# Mutating an antibody Fv against a carboxymuconolactone decarboxylase family protein

The target is a carboxymuconolactone decarboxylase family protein from the Terrabacteria group.

Target sequence: MEFEFTREEMKQATPALAEYNQNVLWDEMWERPGLSKRDRSLITLAYVISVGRPGPIEFHIPFGLHNGLTKEEISEVITHMAFYAGFPAASNASIIAADVLGEE

Starting Fv, numbered sequentially along each chain: VH: EVQLVESGGGLVKPGGSLRLSCAASGFTIDDSTMHWVRQAPGKGLEWVSSIALFGAGIYYADSVKGRFTISRDNSGNSLFLQMNSLRVEDTAVYYCAREASVYNGFDYNPTNFNWGQGTLVTVSS VL: QSVLTQTPSASGTPGQRVTISCSGSRSNIDIDFDYWFQQFPGAAPQLLIYRGTNRASGVPARFSGSKSDTSASLAISGLRSEDEAHYYCAAKLKRNEKLVFGGGTKVTVL

Predicted starting complex, target first:
Amino acid sequence: MEFEFTREEMKQATPALAEYNQNVLWDEMWERPGLSKRDRSLITLAYVISVGRPGPIEFHIPFGLHNGLTKEEISEVITHMAFYAGFPAASNASIIAADVLGEE
Amino acid sequence: EVQLVESGGGLVKPGGSLRLSCAASGFTIDDSTMHWVRQAPGKGLEWVSSIALFGAGIYYADSVKGRFTISRDNSGNSLFLQMNSLRVEDTAVYYCAREASVYNGFDYNPTNFNWGQGTLVTVSS
Amino acid sequence: QSVLTQTPSASGTPGQRVTISCSGSRSNIDIDFDYWFQQFPGAAPQLLIYRGTNRASGVPARFSGSKSDTSASLAISGLRSEDEAHYYCAAKLKRNEKLVFGGGTKVTVL
């Protein structure tokens, strides 16, 4: 993965966290063979939707597409999570999805 | 070194079509949000269209919606703008632009913005 | 048209401080002021400021950016003749990739 996941400010303020973020989370955990990147995206989406943090939702929807999810499948994930994380959490994710998936 | 090289500009009559290309190097085009921005002679910058990183979303200015189509080819590391039903008011230099961001665990943060040299599109009878 | 408003021109003599402002329209509450660009005649724009306050690589320290919820400013201290150019602010509408530009400010060095 050639994508940069670590901000310069993060490297400066919390160098150990920046190292774990790049070298362990992205370069190691997301590369483990036991689950596909697609499956890891599904799990991560379920988590970030449940917690309701807009930034991670905004990132992991496009990243899910990169990892092989379809827009239809992302819609199904959000719908599914209404019945586990609650309707307000799913509605928040739905509004964010409308913005980040564009008008087409 | 990031480089963006636009091509495909030229003279076209109203109602005609033109396809712009932007060859990218020094980064993987899928990993950035890409924009088309135009500038009419003697005027300011006007955003035209964007394609989000990973192909997530496509966006158009109201003035071009239904007439222009943005696309990219990840294997060829290239961005395109298909322009149909061209009007005189579409006359401009068209720039390809790359917006770089970093995901920090809870949001995206911009880190850079790169411009191509531009390609001139003239729409005239 | 542009949701961002800039004054169309500003001027100063060499060594002066020039400040350019950029403000959002009342109809777009969630505007995130990210960028300032410099454009010389006949050339493509170049990045000066990102995230409202950070200088791009190679940009002299006499350029500084600041922002609030509704506006952004670019200051040029120690004005030089090579600073004569058009300057554009740009912002994103939050949660999408729609980019908006200000109308531009022509800076003239007297």
């Amino acid at each position: 993965m050639e994508f940069e996941f670590t901000r310069e400010e993060m490297k400066q303020a919390t160098p150990a966290l920046a190292e774990y973020n790049q070298n362990v989370l992205w370069d190691e955990m997301w590369e483990r063979p036991g689950l596909s990147k697609r499956d890891r995206s599904l799990i991560t989406l379920a988590y970030v939707i449940s917690v309701g943090r807009p930034g991670p939702i905004e990132f992991h929807i496009p990243f899910g597409l990169h990892n092989g999810l379809t827009k239809e499948e992302i819609s199904e994930v959000i719908t599914h999570m209404a019945f586990y994380a609650g309707f307000p959490a799913a509605s928040n994710a739905s509004i964010i999805a409308a913005d980040v998936l564009g008008e087409e | 070194e990031v480089q963006l090289v636009e091509s495909g500009g030229g003279l076209v009559k109203p109602g005609g079509s033109l396809r712009l290309s932007c060859a990218a190097s020094g980064f993987t085009i899928d990993d950035s949000t890409m924009h088309w921005v135009r500038q009419a002679p003697g005027k300011g910058l006007e955003w035209v269209s964007s394609i989000a990183l990973f192909g997530a979303g496509i966006y158009y200015a109201d003035s071009v919606k239904g007439r222009f189509t943005i696309s990219r080819d990840n294997s060829g590391n290239s961005l395109f703008l298909q322009m149909n039903s061209l009007r005189v008011e579409d006359t401009a230099v068209y720039y390809c632009a790359r917006e770089a961001s970093v995901y920090n665990g809870f949001d995206y943060n911009p880190t850079n913005f790169n411009w191509g040299q531009g390609t001139l599109v003239t729409v005239s009878s | 048209q542009s949701v961002l408003t800039q004054t169309p021109s500003a001027s100063g003599t060499p060594g002066q401080r020039v400040t350019i402002s950029c403000s959002g329209s009342r109809s777009n509450i969630d505007i995130d002021f990210d960028y300032w660009f410099q454009q010389f005649p006949g050339a493509a724009p170049q990045l000066l400021i990102y995230r409202g306050t950070n200088r791009a690589s190679g940009v002299p320290a006499r350029f500084s950016g600041s922002k609030s919820d509704t506006s952004a400013s670019l200051a040029i201290s120690g004005l030089r003749s090579e600073d004569e150019a058009h300057y554009y602010c740009a912002a994103k509408l939050k949660r999408n990739e729609k980019l908006v530009f200000g109308g531009g400010t022509k800076v003239t060095v007297l």

Every structure and binding effect here is a model's prediction, presumably reasonable but not measured.

## Heavy-chain p.Leu53Met

This mutation replaces a branched CDR-H2 side chain with a flexible one. The parent, for now the starting design, has no reliable pose, so Leu53 has no known partners. Predicted binding verdict for p.Leu53Met: worsened. The mutant's placement is also uncertain, leaving no contacts to explain why.

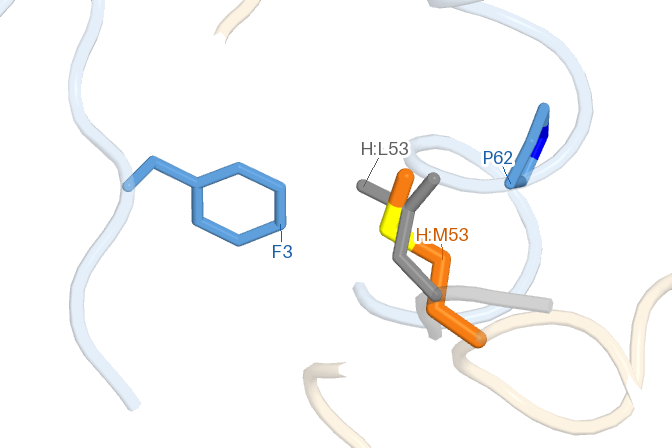
Heavy-chain p.Leu53Met near target Phe3 and Pro62, with the old side chain gray, the new one orange and target residues blue. These views use one predicted model apiece and draw its polar contacts as dashes; the description keeps to bonds found in a majority of the models.

## Heavy-chain p.Phe54Ile + p.Tyr103Met + p.Asn104Gly

CDR-H2 loses an aromatic ring, and CDR-H3 a ring and an amide, none with assignable contacts. Basically, the trio pushes predicted binding downward. The pose remains unresolved, so the cause is unclear.

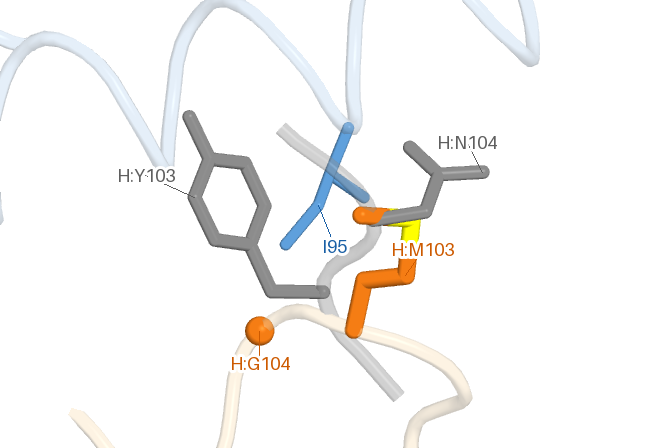
Heavy-chain p.Tyr103Met + p.Asn104Gly near target Ile95, with the old binder laid onto the new pose.

## Heavy-chain p.Gly57Leu + p.Tyr103Val

CDR-H2 gains bulk while CDR-H3 sheds a ring, again at positions without known partners. The predicted change in binding is a decrease. No trustworthy pose emerges to explain it.

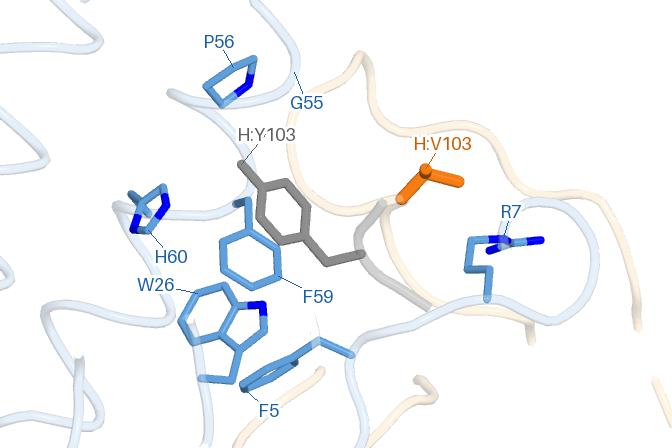
Heavy-chain p.Tyr103Val near target Phe5, Trp26, Phe59 and His60.

## Heavy-chain p.Gly57Ala + p.Asn109Tyr

CDR-H2 gains a methyl group and CDR-H3 a phenol, replacing residues whose contacts are unknown. Predicted binding verdict for the pair: improved. This mutant docks confidently and becomes the parent. Ala57 rests against target Leu101, and Tyr109 hydrogen-bonds to target Arg7. Either contact might help settle the pose.

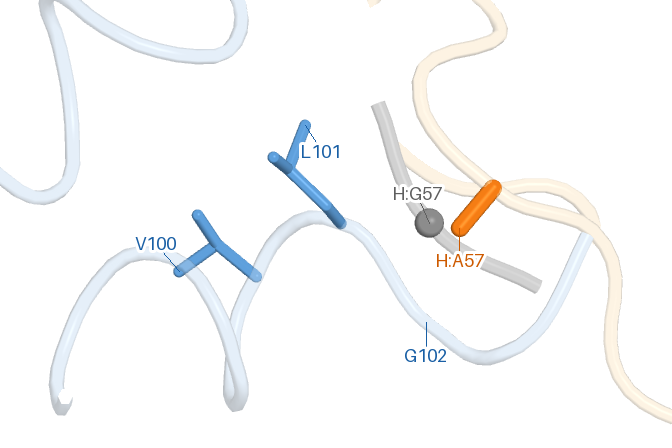
Heavy-chain p.Gly57Ala near target Val100, Leu101 and Gly102.

## Heavy-chain p.Tyr59Phe

CDR-H2 Tyr59, which lies against target Gly102, loses its hydroxyl. Basically, p.Tyr59Phe pushes predicted binding upward, and it is carried forward. The ring now also touches target Leu101, plausibly a better neighbor for a nonpolar side chain. Light-chain shifts may contribute: Arg95 forms a salt bridge with target Glu58, Lys94 meets target Asp99, and Glu97 leaves that like-charged aspartate.

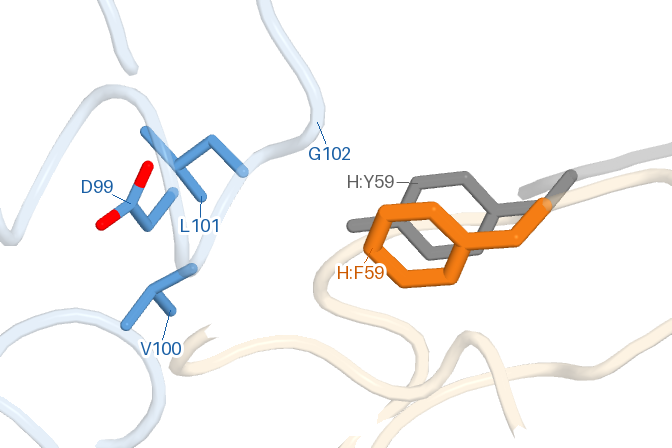
Heavy-chain p.Tyr59Phe near target Asp99, Val100, Leu101 and Gly102.

## Heavy-chain p.Asp31Glu + p.Ala57Gly

CDR-H1 Asp31 touches target Glu2 and hydrogen-bonds to its backbone, while Ala57 meets target Leu101. Predicted binding shows essentially no change, so the parent stays. The longer Glu31 reaches target Met1 and bonds to the backbone of both Glu2 and Phe3, but Gly57 only grazes target Leu101. Gains and losses may cancel.

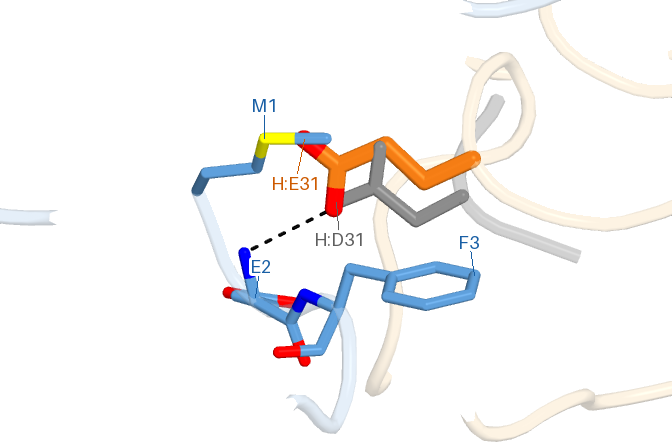
Heavy-chain p.Asp31Glu near target Met1, Glu2 and Phe3.

## Heavy-chain p.Asp31Glu + p.Phe106Trp + p.Thr111Tyr

Asp31 holds target Glu2. In CDR-H3, Phe106 contacts target Arg53, with a hydrogen bond from its own backbone, and Thr111 skims target Glu4 and Arg7. Predicted binding verdict for the trio: worsened. Glu31 adds target Phe3, Trp106 keeps the existing contacts and Tyr111 leans on target Glu4. Losses elsewhere may outweigh this, including heavy-chain Thr28's bond to target Glu2 and heavy-chain Phe59's contact with target Leu101.

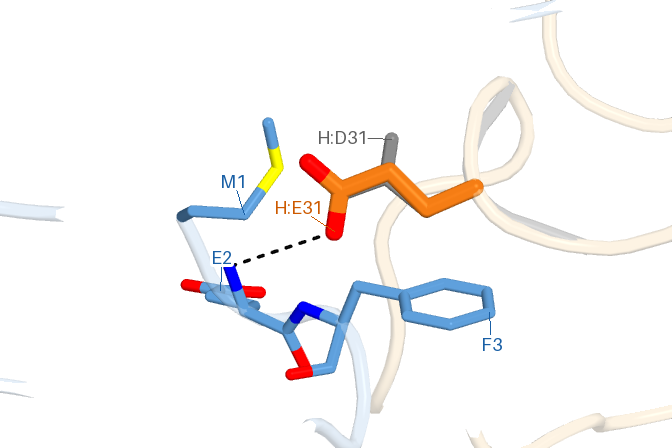
Heavy-chain p.Asp31Glu near target Met1, Glu2 and Phe3.

## Heavy-chain p.Asp31Glu + p.Ser101Tyr

Asp31 contacts target Glu2, and CDR-H3 Ser101 touches target Phe3. Basically, the pair pushes predicted binding downward. Glu31 spreads along the target's N-terminus, but Tyr101 finds no partner beyond target Phe3, and heavy-chain Leu53 loses target Phe59. The added bulk may fit poorly among these neighbors.

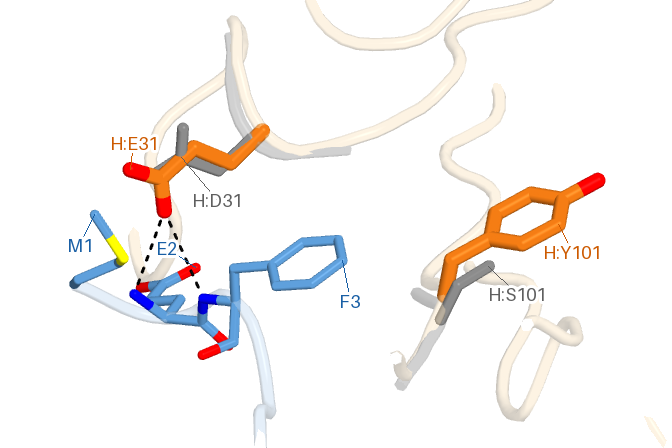
Heavy-chain p.Asp31Glu + p.Ser101Tyr near target Met1, Glu2 and Phe3.

## Heavy-chain p.Asp31Glu + p.Ser101Tyr + p.Phe106Trp

The old residues touch target Glu2, Phe3 and Arg53, respectively. The predicted change in binding is a decrease. Trp106 keeps target Arg53, but Glu31 lacks hydrogen bonds, Tyr101 merely brushes target Glu4, and heavy-chain Tyr108 loses target Phe3. A looser hold on the N-terminal loop may be responsible.

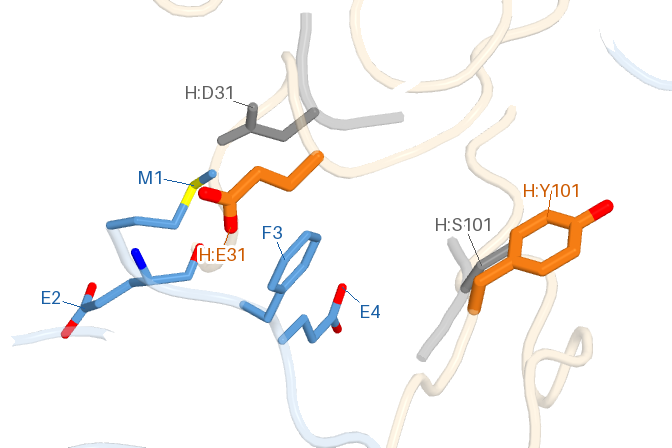
Heavy-chain p.Asp31Glu + p.Ser101Tyr near target Met1 through Glu4.

## Heavy-chain p.Phe54Thr + p.Ser101Tyr

Phe54 nestles among target Met1 and the helix residues Phe59, Pro62, Phe63 and His66. Ser101 touches target Phe3. Predicted binding verdict for the pair: greatly worsened. The mutant has no dependable pose. Small, polar threonine probably cannot cover that largely hydrophobic patch, though it is not tested alone.

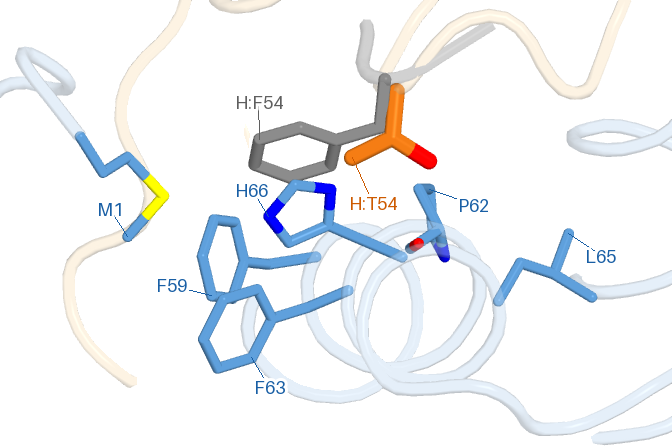
Heavy-chain p.Phe54Thr, laid onto the parent's pose, near target Phe59, Pro62, Phe63 and His66.

## Heavy-chain p.Asp31Glu + p.Ser101Tyr + p.Tyr108Leu

Asp31 and Ser101 contact target Glu2 and Phe3, while CDR-H3 Tyr108 spans target Phe3, Gly55, Glu58 and Phe59. Basically, this trio pushes predicted binding upward, giving a new parent. Leu108 keeps only target Glu58 and Phe59, while heavy-chain Glu31, Phe54 and Tyr101 all meet target Phe3.

The other two mutations lowered predicted binding without p.Tyr108Leu, so leucine makes the difference in this background. It may relieve crowding around target Phe3.

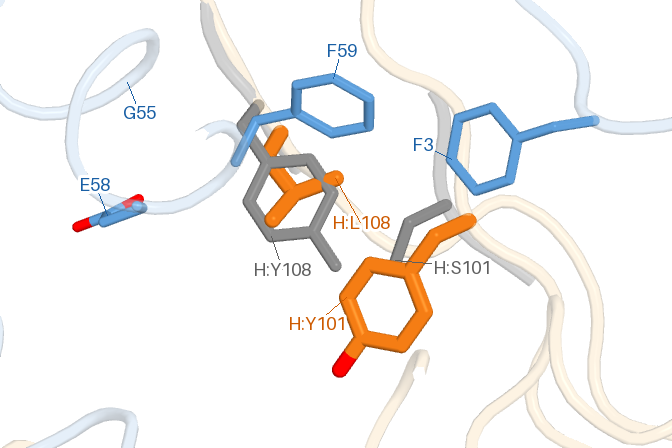
Heavy-chain p.Tyr108Leu + p.Ser101Tyr near target Phe3, Gly55, Glu58 and Phe59.

## Light-chain p.Arg95Glu

In this parent, CDR-L3 Arg95 forms a salt bridge with target Asp99. The predicted change in binding on reversing its charge is a decrease. Glu95 hardly reaches the aspartate, probably because a shorter, like-charged side chain cannot replace the ion pair.

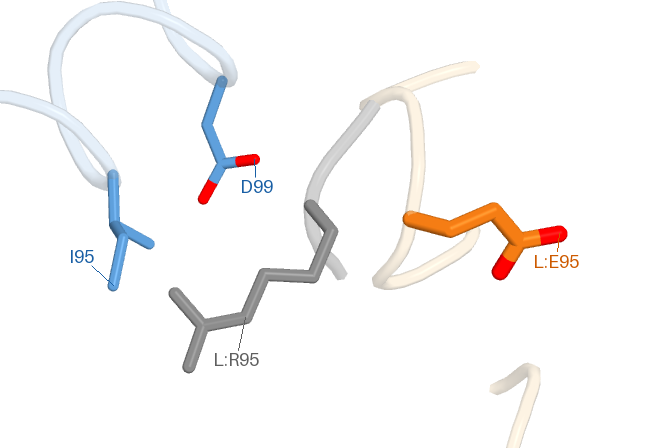
Light-chain p.Arg95Glu near target Ile95 and Asp99.

## Heavy-chain p.Tyr103Leu + p.Gly105Ser

Tyr103 sits among target Phe3, Phe5, Trp26, Pro56, Phe59 and His60, and bonds backbone to backbone with target Glu4. Gly105 skims target Pro56. Predicted binding verdict for the pair: greatly worsened. The pose becomes unreliable. Leucine likely underfills this aromatic pocket, although replacing glycine could also strain CDR-H3.

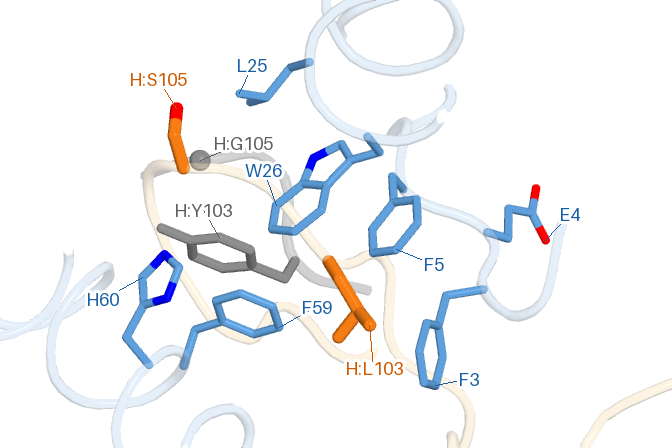
Heavy-chain p.Tyr103Leu + p.Gly105Ser near target Phe3, Phe5, Trp26, Phe59 and His60.

## Heavy-chain p.Thr28Tyr + p.Phe54Gln

CDR-H1 Thr28 grazes target Glu2, while Phe54 covers its hydrophobic patch, now including target Phe3. Basically, the pair pushes predicted binding sharply downward. The model cannot place the mutant confidently. A polar amide on that patch is the likelier cause, though Tyr28 may contribute.

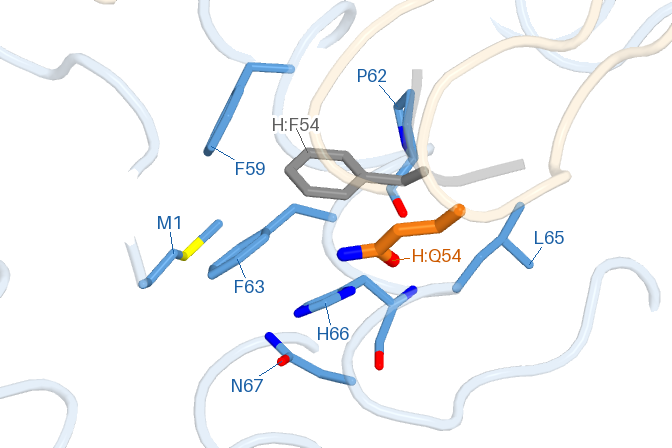
Heavy-chain p.Phe54Gln, laid onto the parent's pose, near target Phe59, Pro62, Phe63 and His66.

## Heavy-chain p.Phe54Gln + p.Tyr101His + p.Asp107Tyr

Phe54 occupies the same patch, Tyr101 meets target Phe3, and CDR-H3 Asp107 brushes target Gly55. The predicted change in binding is a large decrease, with no credible pose. Gln54 recurring with different companions strengthens the suspicion that the ring matters, without isolating it.

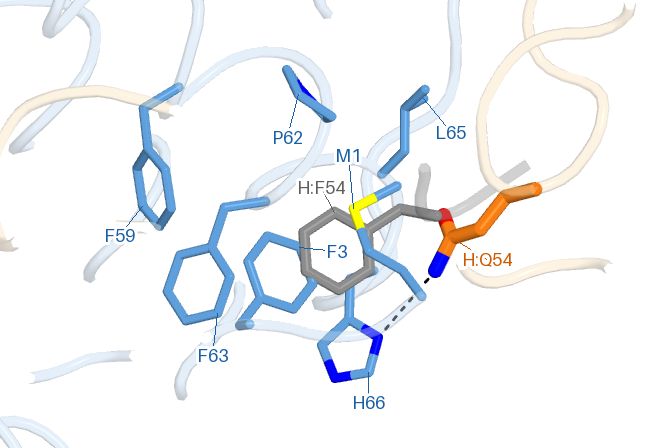
Heavy-chain p.Phe54Gln near target Met1, Phe3, Phe59 and Phe63.

## Heavy-chain p.Tyr101Arg

Tyr101, lying against target Phe3, gives way to a flexible cation. Predicted binding verdict for p.Tyr101Arg: worsened. Arginine only grazes target Phe3 and Glu4, apparently surrendering ring packing without gaining a salt bridge.

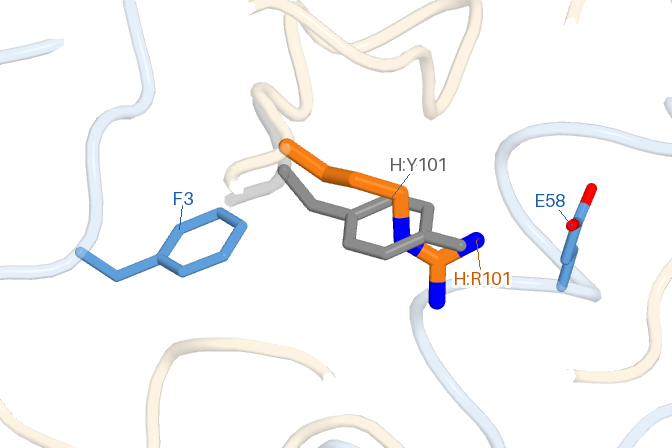
Heavy-chain p.Tyr101Arg near target Phe3 and Glu58.

## Heavy-chain p.Leu53Ser + p.Phe54Gly + p.Gly105Ile

Leu53 touches target Phe3, Phe54 covers the helix patch, and Gly105 skims target Pro56. Basically, the trio pushes predicted binding steeply downward. No stable placement is found. CDR-H2 probably loses essential hydrophobic surface, and Ile105 may also crowd CDR-H3.

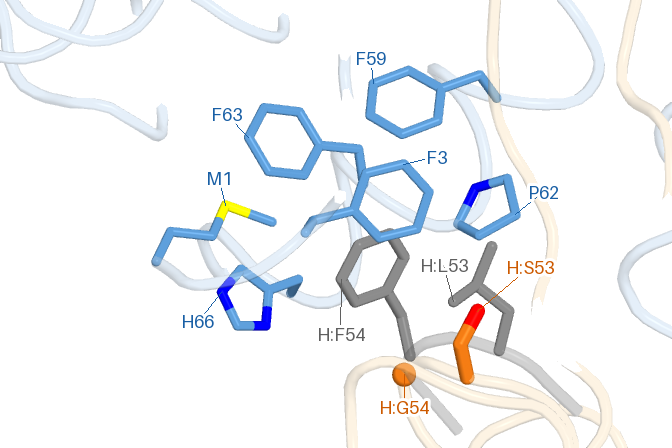
Heavy-chain p.Phe54Gly + p.Leu53Ser, laid onto the parent's pose, near target Phe3, Phe59 and Phe63.

## Heavy-chain p.Phe106Trp + light-chain p.Glu97Lys

Phe106 rests on target Arg53, and CDR-L3 Glu97 lies at the fringe of target Asp99. The predicted change in binding is an increase, and both mutations are kept. Trp106 packs against target Arg53 and bonds to it through its backbone, while heavy-chain Asp107 gains a salt bridge to that arginine. Lys97 scarcely touches target Asp99 but may ease charge repulsion. Since Trp106 also appeared in two mutants predicted to bind worse, it cannot take the credit alone.

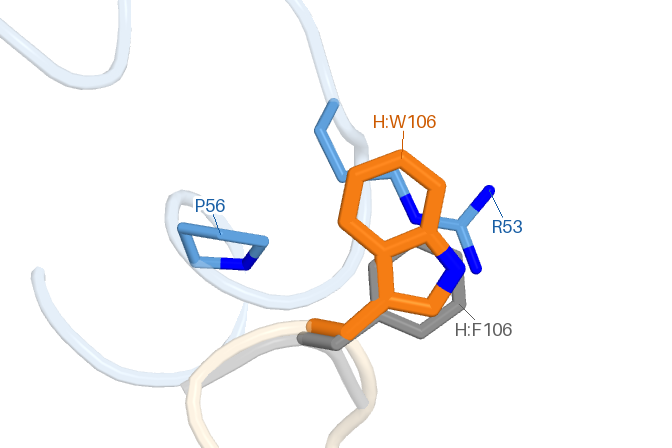
Heavy-chain p.Phe106Trp near target Arg53 and Pro56.

## The final design

That mutant is the best overall, with a confident pose and far better predicted binding than the start. It carries heavy-chain p.Asp31Glu + p.Gly57Ala + p.Tyr59Phe + p.Ser101Tyr + p.Phe106Trp + p.Tyr108Leu + p.Asn109Tyr and light-chain p.Glu97Lys.

Final sequence: VH: EVQLVESGGGLVKPGGSLRLSCAASGFTIDESTMHWVRQAPGKGLEWVSSIALFGAAIFYADSVKGRFTISRDNSGNSLFLQMNSLRVEDTAVYYCAREAYVYNGWDLYPTNFNWGQGTLVTVSS VL: QSVLTQTPSASGTPGQRVTISCSGSRSNIDIDFDYWFQQFPGAAPQLLIYRGTNRASGVPARFSGSKSDTSASLAISGLRSEDEAHYYCAAKLKRNKKLVFGGGTKVTVL

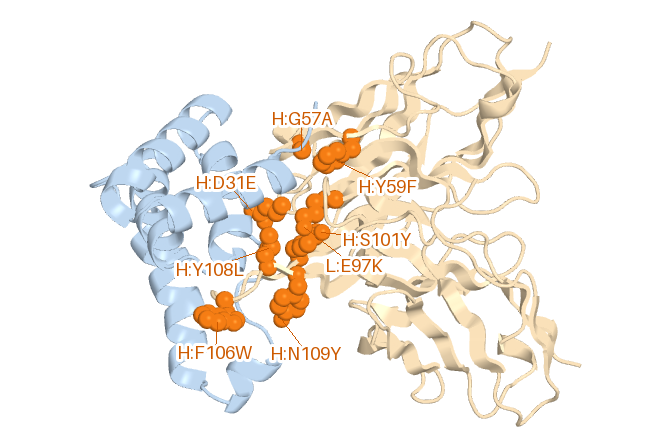
The final complex, with the target pale blue, the binder pale orange and side chains that differ from the start as orange spheres.

## What this target wants from a binder

The predictions favor two heavy-chain aromatic anchors: Phe54 on the patch around target Phe59, Pro62 and Phe63, and Tyr103 in the pocket lined by target Phe3, Phe5, Trp26 and His60. Every mutant replacing either has weaker predicted binding, though all carry other mutations too. Around these anchors, the heavy chain does best with Leu53, with Tyr101 paired with the smaller Leu108, and with nonpolar Ala57 and Phe59 near target Leu101 and Gly102.

Polar contacts complete the modelled interface. Heavy-chain Glu31 bonds to the target's N-terminal backbone, heavy-chain Asp30 to target His66, and light-chain Tyr50 to target Arg7. Heavy-chain Trp106 and Asp107 share target Arg53. Near target Asp99, the predictions favor positive light-chain residues at 95 and possibly 97.

They argue against shrinking either anchor, placing an acid at light-chain 95 or arginine at heavy-chain 101, and adding bulk near target Phe3 without making room.